# Designing an antibody Fv against a bacterial translation initiation factor

Target sequence: MVLQYERSGRGGKEVTILKGQWLESQEMRYREALLKEMKKALGTGGACEERTVVLQGDRRETAKAWLIKQGFTTN

Starting Fv, with heavy and light chains each numbered sequentially: VH: QVQLVQSGAEVKKPGASVKVSCKASGYTVTGLLINWVRQAPGQGLEWIGWINPKSGVTKYNEKFKGRVTMTRDTSISTAYMELSRLRSDDTAVYYCATGPPKSDQGMAYWGQGTLVTVSS VL: DIQMTQSPSSLSASVGDRVTITCKASQNIINELAWFQQKPGKAPKALIYSTTKLLSGVPSRFSGSGSGTDFTLTISSLQPEDFATYYCQQTVDSPYTFGQGTKLEIK

Computed backbone of the complex, before any changes:
């Protein structure tokens, strides 16, 4: 799982993008379910965009910790 | 350990197509991502694309879009890469590679390679 | 496309030497860089992913470092089995491009 922080190009809003080959190769329902779980666990908003999951804010550290607990490897 | 076994060497004429197979064996692995990479003689490595055999989802290097098709047969744990309208500069060893699920370590395990020679 | 440039293109070294190979990306790839070793007539072997993470079974004399655009593979004490060609690859954005390779030869 690749976590990328981004601010520019989003009206000044900070986001954390979850992407990578494995996540992008899943069905959309998988990404939607993952987003739902992460919103609940992290107390944040987000959306699915193309083949990625986008979280509101700079969630890199908290998202990495949660993903590792779920058995993912992260950057 | 995942073991990838590829189909044998092929000799093709320009304008033909080739279909290379990559069978996963020794361990049943679902949801693995199969990458395809080629290497022309004396040259470096070039990523062609990937397929997820469970979902059927693909991603191709735009260089090969329109000429490459990746498919699979999950009943025999096999992925395929087909390259059409072959030309002499498609002569290369074609590799499949994979890695563990929930990871972007997607090329941890490699097949032995398949030499495809395109000559007049 | 992200271009990956390795330096040097080739290098001669002796057993026991410390060897450094660099890889430069044309744009920020965060830390999504892998290293591979390839011997003649064989498939590449993965060494490192995510810049610093060794694959299982890779000797600890191999290490990776860097971030953003500048990355390094280091072999702390060269062994006879380390003479090979080394490739870097970015894994952040498709197409997942490789460097041109660095051939490490015995001196």
């Amino acid at each position: 799982m690749v976590l990328q922080y981004e601010r520019s190009g989003r009206g000044g809003k900070e986001v954390t993008i979850l992407k990578g080959q494995w996540l992008e190769s899943q069905e959309m329902r998988y990404r939607e379910a993952l987003l739902k779980e992460m919103k609940k666990a992290l107390g944040t908003g987000g959306a699915c965009e193309e083949r990625t999951v986008v979280l509101q804010g700079d969630r890199r550290e908290t998202a990495k910790a949660w993903l590792i607990k779920q058995g993912f490897t992260t950057n | 350990q995942v073991q990838l076994v590829q189909s044998g060497a092929e000799v093709k004429k320009p304008g033909a197509s080739v279909k290379v197979s990559c069978k996963a064996s020794g361990y049943t692995v679902t949801g693995l991502l199969i990458n395809w990479v080629r290497q022309a003689p004396g040259q470096g490595l070039e990523w062609i694309g990937w397929i997820n055999p469970k979902s059927g989802v693909t991603k191709y290097n735009e260089k090969f879009k329109g000429r490459v098709t990746m498919t699979r047969d999950t009943s025999i744990s096999t992925a395929y890469m087909e390259l059409s309208r072959l030309r002499s500069d498609d002569t290369a060893v074609y590799y499949c590679a994979t890695g563990p699920p929930k990871s972007d370590q997607g090329m941890a395990y490699w097949g032995q390679g398949t030499l495809v020679t395109v000559s007049s | 496309d992200i271009q990956m440039t390795q330096s040097p293109s080739s290098l001669s070294a002796s057993v026991g030497d410390r060897v450094t190979i660099t890889c430069k990306a044309s744009q920020n790839i965060i830390n999504e860089l892998a290293w591979f070793q390839q011997k003649p007539g064989k498939a590449p072997k993965a060494l490192i992913y995510s810049t610093t993470k060794l694959l299982s079974g890779v000797p600890s004399r191999f290490s990776g470092s860097g971030s953003g655009t500048d990355f390094t593979l280091t072999i702390s004490s060269l062994q006879p089995e380390d003479f090979a060609t080394y490739y870097c690859q970015q894994t952040v954005d498709s197409p997942y491009t490789f460097g041109q390779g660095t051939k490490l030869e015995i001196k």

Every structure and binding outcome described here is computed rather than measured.

1. What do heavy W50Q in CDR-H2 and light D93W in CDR-L3 do to the starting design, which is the initial template? Result: The predicted effect is about neutral, so the template stays. Heavy W50 covers target Q21, E24 and S25, whereas glutamine only grazes Q21 and S25. Light W93 gives up a salt bridge to target K19 but lies against K19, R51 and T52, so surface gained there may offset the losses.

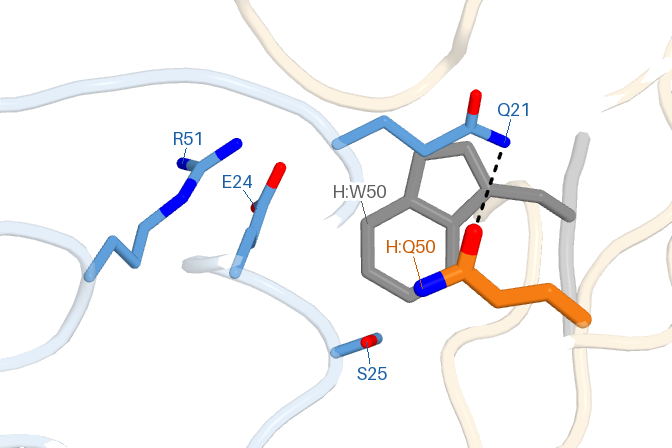
Heavy W50Q near target Q21, E24, S25 and R51, with the old side chain gray, the new one orange and target residues blue. In every panel, a dashed line is a polar contact in that particular model; some don't hold up in repeat predictions, and the text doesn't count them.

2. How does a mutant with light N31Y in CDR-L1 and light T91Q in CDR-L3 fare? Result: It is expected to bind about as well as the template, which is kept. Tyrosine loses the contact of light N31 with target N75, and light 91 skims target Q21 with either side chain. Light D93 also loses its salt bridge to target K19, which suggests that bridge is dispensable.

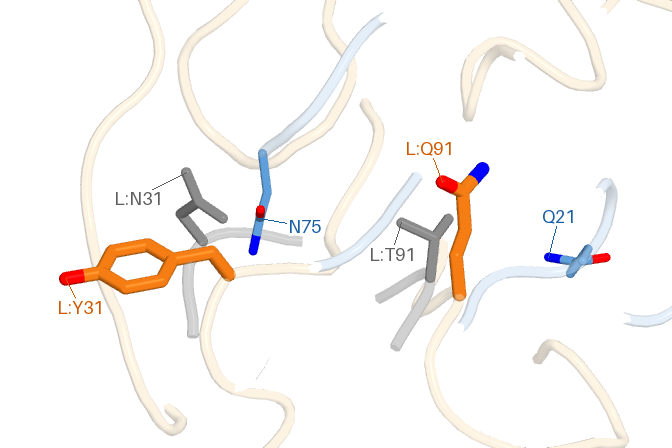
Light N31Y and T91Q near target Q21 and N75.

3. What follows from heavy P100D in CDR-H3 with light N31I and E32Y in CDR-L1? Result: The predicted effect is strongly negative. No reliable pose emerges, so contacts cannot explain it. In the template, light N31 and E32 touch target N75 and V2. Heavy P100 has no lasting contact, though proline may help shape its loop.

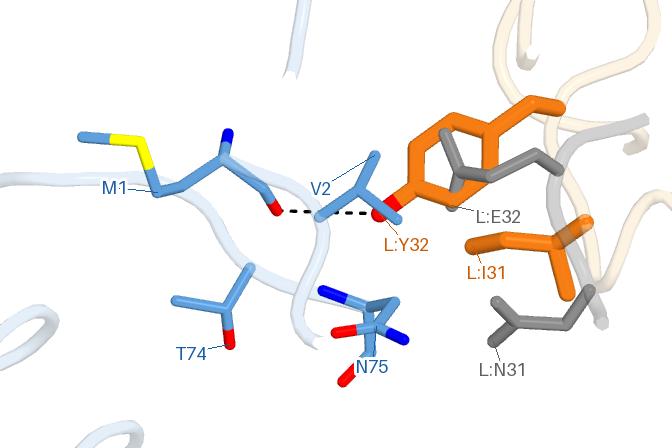
Light E32Y and N31I near target M1, V2, T74 and N75.

4. What happens with heavy N52T in CDR-H2 and light V92K in CDR-L3? Result: This mutant is expected to be a much weaker binder. The amide of heavy N52 hydrogen-bonds to both backbone and side chain of target S25, while the shorter threonine merely rests against it. Light K92 brings a positive charge near target K19, which valine only brushed. Both changes plausibly hurt.

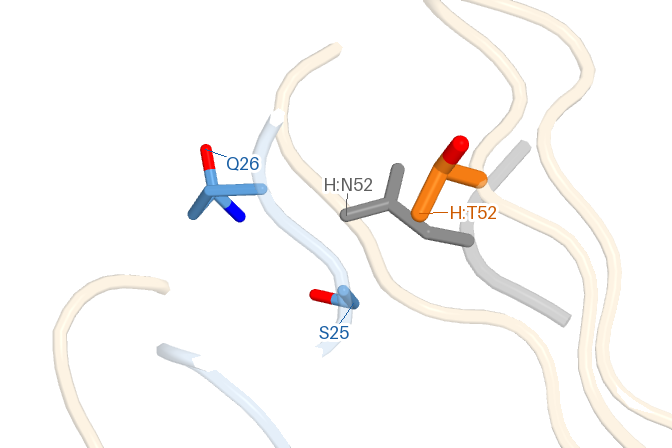
Heavy N52T near target S25 and Q26.

5. How do heavy K102G in CDR-H3 and light K53N in CDR-L2 affect binding? Result: The predicted effect is large and negative. Heavy K102 stretches along target W22, G71 and F72 and hydrogen-bonds to the Q70 backbone. Glycine keeps only the backbone pairing with target T73. Light N53 also drops the lysine's bond to the target T74 backbone, so reach probably matters at one or both sites.

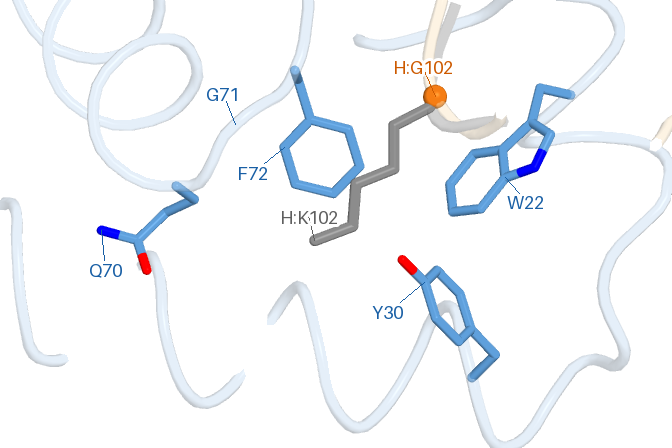
Heavy K102G near target W22, Y30, Q70, G71 and F72.

6. What comes of heavy D104N in CDR-H3, light S50D in CDR-L2 and light V92L in CDR-L3? Result: The mutant is expected to be a stronger binder and becomes the template. Heavy D104 bonds to the backbones of target M1, V2, Q21 and W22. Neutral asparagine keeps the M1 bond, nestles against M1 and adds a backbone bond to target T73. Light D50 newly reaches target N75, and light L92 sits more fully against target K19. Closer packing or less buried charge may help, but no mutation is isolated.

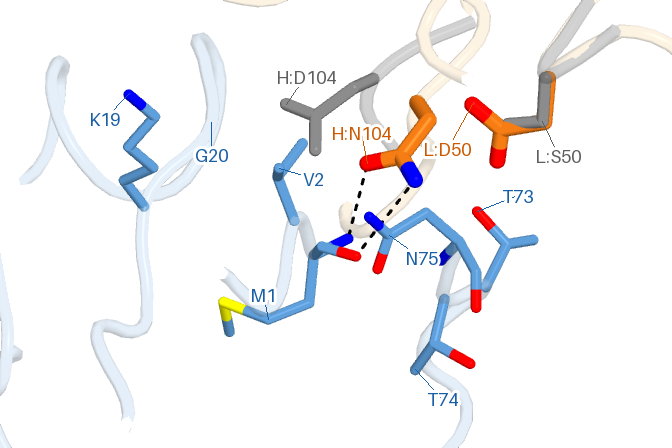
Heavy D104N and light S50D near target M1, V2, K19, G20, T73, T74 and N75.

7. What if light E32F and D93L accompany the reversal light D50S? Result: A much weaker binder is expected, with no dependable pose to interpret. The mutations remove acidic side chains that meet target V2, K19 and N75, respectively, leaving the light chain's binding face considerably less polar.

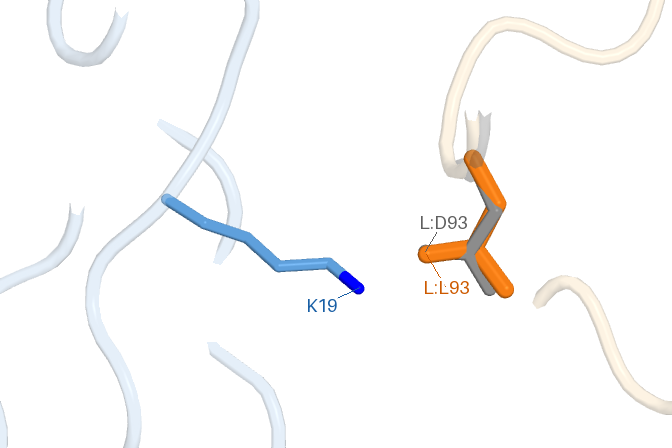
Light D93L near target K19, with the mutant laid onto the template's pose.

8. What is the effect of heavy K102Q and S103F with light K53V? Result: The predicted effect is strongly negative. Heavy Q102 loses the lysine's hold on target W22 and Q70 to F72 and only brushes T73. Heavy F103 loses the serine's faint contacts, and light V53 cannot bond to target T74. Heavy N104 also releases target M1 and T73, suggesting that the CDR-H3 tip has come away.

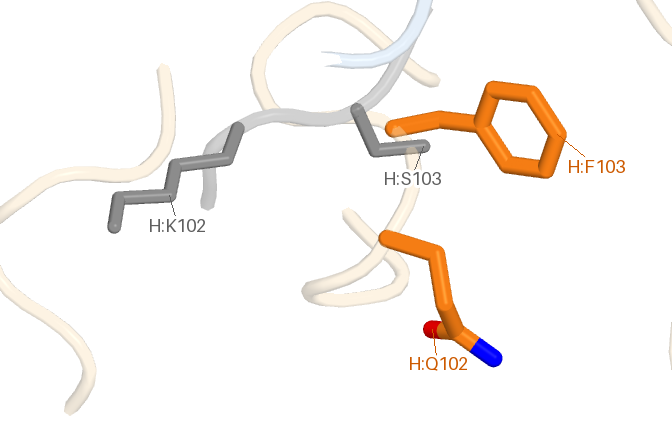
Heavy K102Q and S103F, with the template laid onto the new pose and no target residue close enough to draw.

9. How does heavy P101L in CDR-H3 fare with the reversal heavy N104D and light E32Y? Result: The mutant is expected to be a far weaker binder. Heavy L101 adds target Q21 to the proline's W22 contact, and light Y32 keeps target V2 while bonding to the M1 and N75 backbones. However, heavy D104 only leans on target T73, and heavy K102 loses its bond to target Q70. The new contacts may come at the price of a displaced CDR-H3.

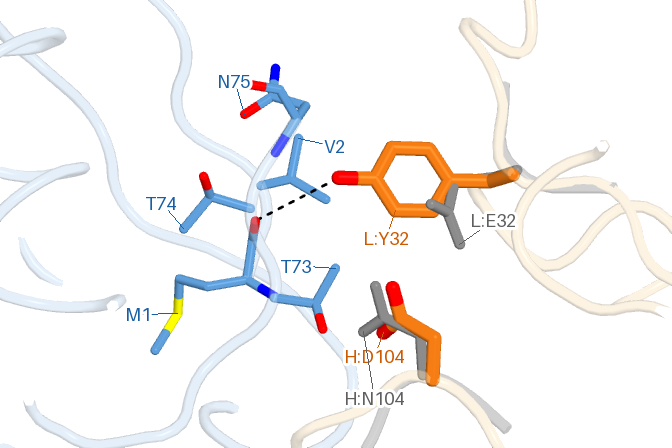
Light E32Y and heavy N104D near target M1, V2, T73, T74 and N75, with the template laid onto the new pose.

10. What about heavy P101L with light E32F, leaving heavy N104 in place? Result: The predicted effect is large and negative. Leucine again touches target Q21 and W22, and phenylalanine extends from target V2 to N75. Yet heavy N52, T58 and N104 lose hydrogen bonds to target S25, R51 and M1, respectively. The added bulk may shift the whole fit.

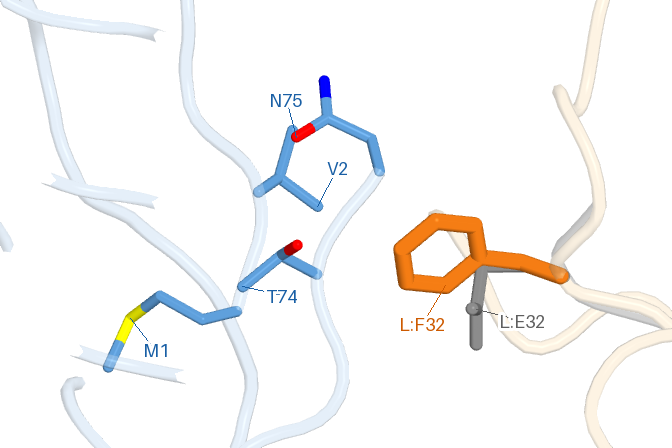
Light E32F near target M1, V2, T74 and N75, with the template laid onto the new pose.

11. What do heavy N104M and the CDR-L3 mutations light T91S and D93W yield? Result: This is expected to be a much weaker binder, and its pose is too uncertain to read. Methionine lacks the amide that heavy N104 offers target M1. Light T91 only skims target Q21, and light D93W appeared in neutral mutant 1, so suspicion falls tentatively on heavy N104M.

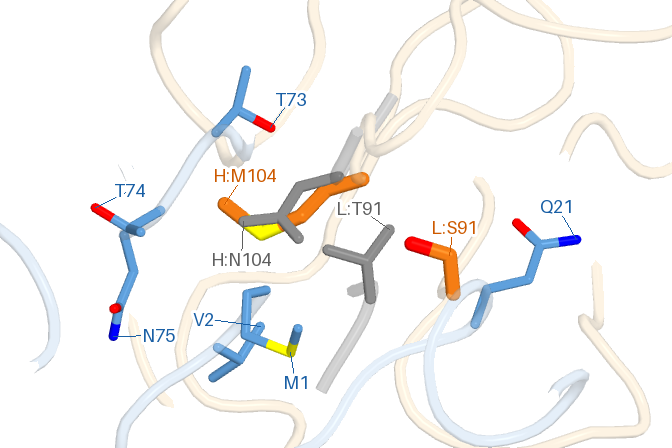
Heavy N104M and light T91S near target M1, V2, Q21, T73, T74 and N75.

12. How do heavy K102Y and light Y96W in CDR-L3 perform? Result: The predicted effect is strongly negative, and no trustworthy pose is found. Rigid tyrosine may not follow the lysine's path past target W22 and F72, and tryptophan may crowd target Q21, where light Y96 rests.

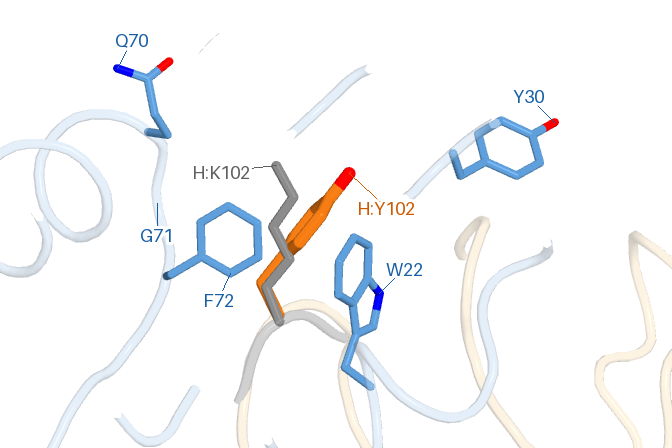
Heavy K102Y near target W22, Y30, Q70, G71 and F72.

13. What follows from heavy S103D and light Y96K? Result: A far weaker binder is expected. Heavy D103 loses the serine's slight contact with target W22 and T73. Light K96 still touches target Q21, but puts a charge where a ring was. The surroundings rearrange: heavy Q105 engages target Q21 and W22, while heavy P101 leaves W22 and heavy K59 loses a salt bridge to target E24.

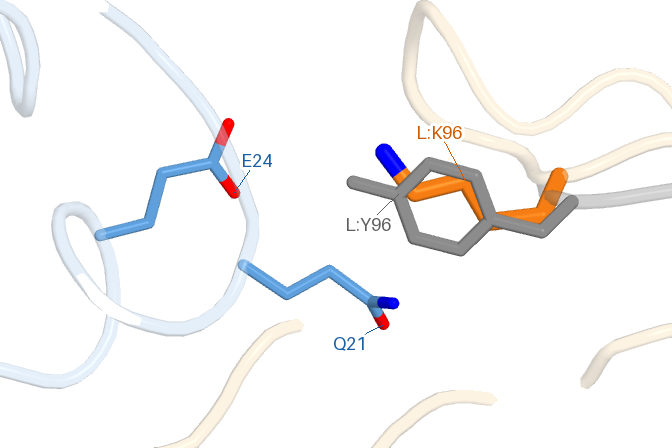
Light Y96K near target Q21 and E24.

14. What happens when heavy V57I in CDR-H2 joins heavy K102N and light E32L? Result: The predicted effect is large and negative. Heavy I57 spreads from target S25 to Q26 and E27, and light L32 touches target N75 as well as V2. Heavy N102 keeps target W22, F72 and T73 but misses Q70 and G71. Its shorter reach, or the lost light-chain glutamate, may outweigh the extra packing.

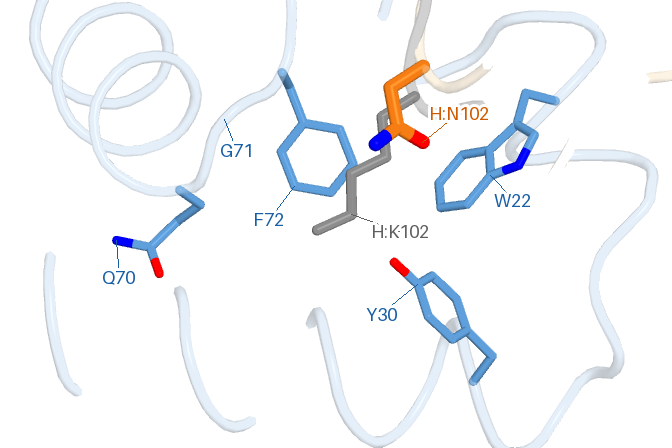
Heavy K102N near target W22, Y30, Q70, G71 and F72.

15. How does a mutant with heavy P101Y, heavy N104K and light Y96S compare? Result: It is expected to be a weaker binder. Heavy Y101 retains target W22, and heavy K104 lies along target M1 and T73 to N75 but lacks the hydrogen bond to M1. Light S96 no longer reaches target Q21, and light N31 loses a bond to target N75. These losses may outweigh the lysine's wider contact.

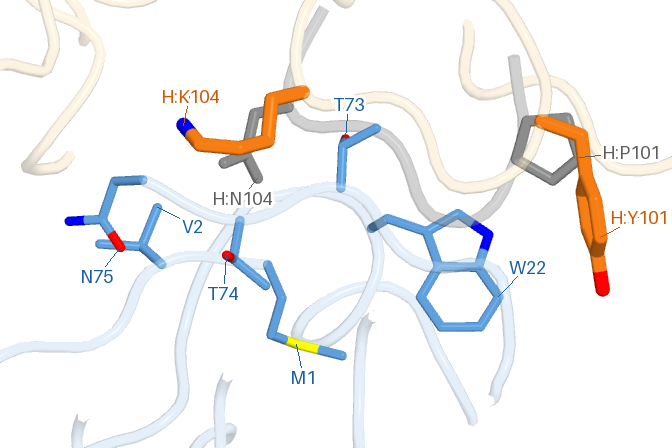
Heavy N104K and P101Y near target M1, V2, W22, T73, T74 and N75.

16. What is the effect of heavy G31A in CDR-H1, heavy N52S and light Y96R? Result: The predicted effect is negative. Heavy 31 only grazes target W22 either way. Heavy S52 loses the asparagine's bonds to target S25, as threonine did, again suggesting that the amide matters. Light R96 still meets target Q21, but heavy K59 loses its bridge to target E24.

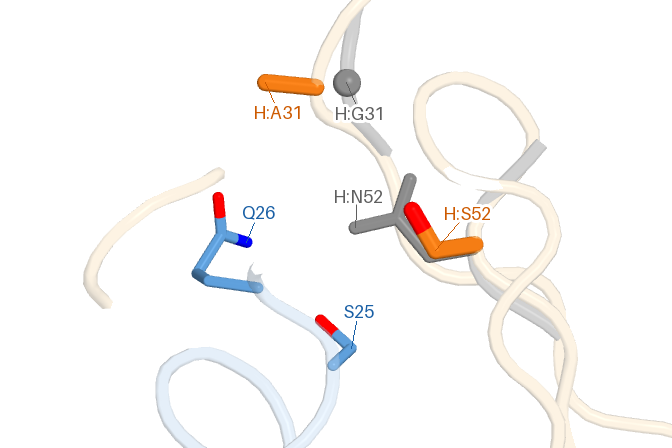
Heavy N52S and G31A near target S25 and Q26.

17. What do heavy V57K, light N31E and light L92Y do together? Result: The mutant is expected to be a stronger binder and replaces the template. Heavy K57 keeps the contact with target S25 and adds a bond to the E24 backbone, despite nearby target R31. Light E31 preserves a hydrogen bond to target N75. Light Y92 trades packing against target K19 for packing and hydrogen bonding with Q4, while light D93 switches its salt bridge from target K19 to R51. Longer polar side chains seem to suit these sites, though their individual shares are unknown.

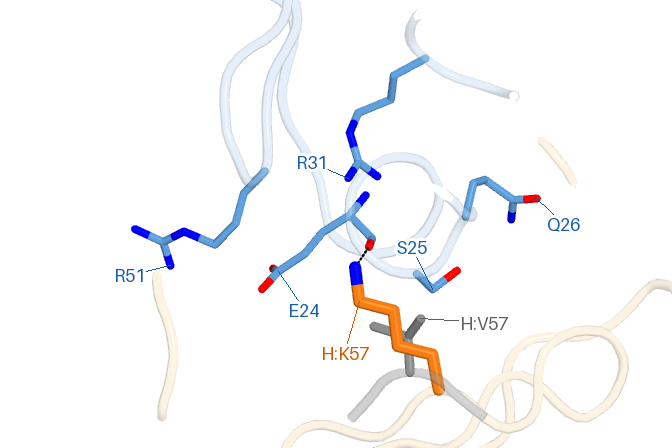
Heavy V57K near target E24, S25, Q26, R31 and R51.

18. What comes of heavy L33V in CDR-H1 and heavy G106I in CDR-H3? Result: The predicted effect is positive, and both mutations enter the template. The smaller heavy V33 still touches target Q21 and S25, while heavy I106 reaches Q21, which glycine did not. Light Y92 also gains a backbone bond to target K19. The pair may enclose Q21 more snugly.

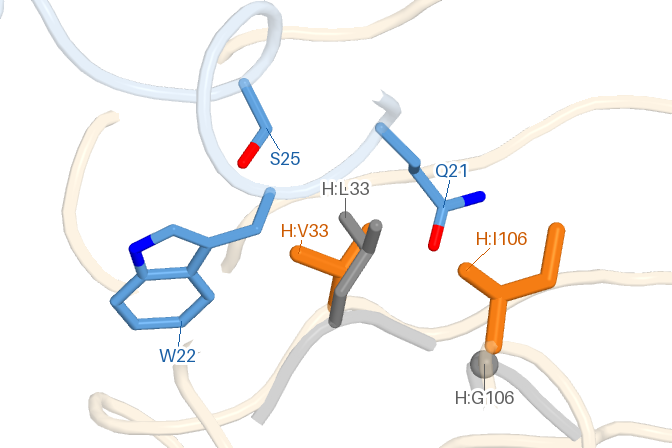
Heavy L33V and G106I near target Q21, W22 and S25.

Mutant 18 is the best design overall, with a confidently modelled interface, and is expected to be a much stronger binder than the start. It carries heavy L33V, V57K, D104N and G106I, and light N31E, S50D and V92Y.

Final sequence: VH: QVQLVQSGAEVKKPGASVKVSCKASGYTVTGLVINWVRQAPGQGLEWIGWINPKSGKTKYNEKFKGRVTMTRDTSISTAYMELSRLRSDDTAVYYCATGPPKSNQIMAYWGQGTLVTVSS VL: DIQMTQSPSSLSASVGDRVTITCKASQNIIEELAWFQQKPGKAPKALIYDTTKLLSGVPSRFSGSGSGTDFTLTISSLQPEDFATYYCQQTYDSPYTFGQGTKLEIK

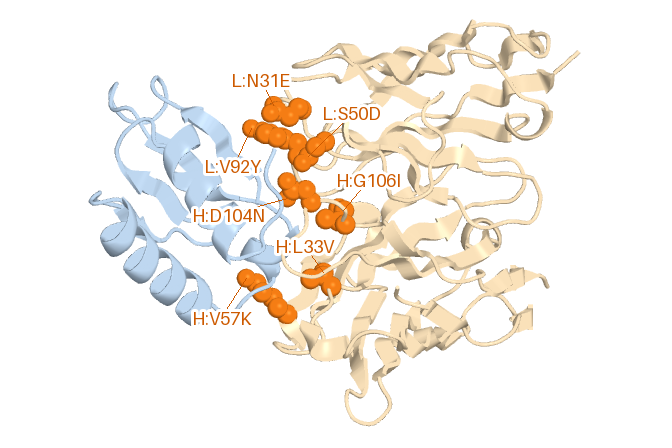
The whole final complex, with the target pale blue, the binder pale orange and side chains that differ from the start as orange spheres.

The predictions favor a binder that grips the target's helical Q21, W22, E24 and S25 and both ends of its chain. Around target Q21, they favor nonpolar or aromatic side chains at heavy 33, heavy 106 and light 96, with heavy N35 supplying a hydrogen bond. Target S25 suits the amide of heavy N52, and target E24 suits lysines at heavy 57 and 59.

Long, flexible heavy K102 spans target W22 and Q70 to T73, while neutral heavy N104 links target M1 and T73. On the light chain, the favored arrangement has E32 beside target V2, Y92 at Q4, K53 at T74, E31 and D50 at N75, and D93 at R51.

The predictions discourage shortening heavy N52, placing a positive charge beside target K19, and replacing heavy P101, heavy K102, light Y96 or light E32, even when a hydrophobic substitute adds contacts. Since every mutant combines mutations, these preferences are inferred from combinations rather than established one position at a time.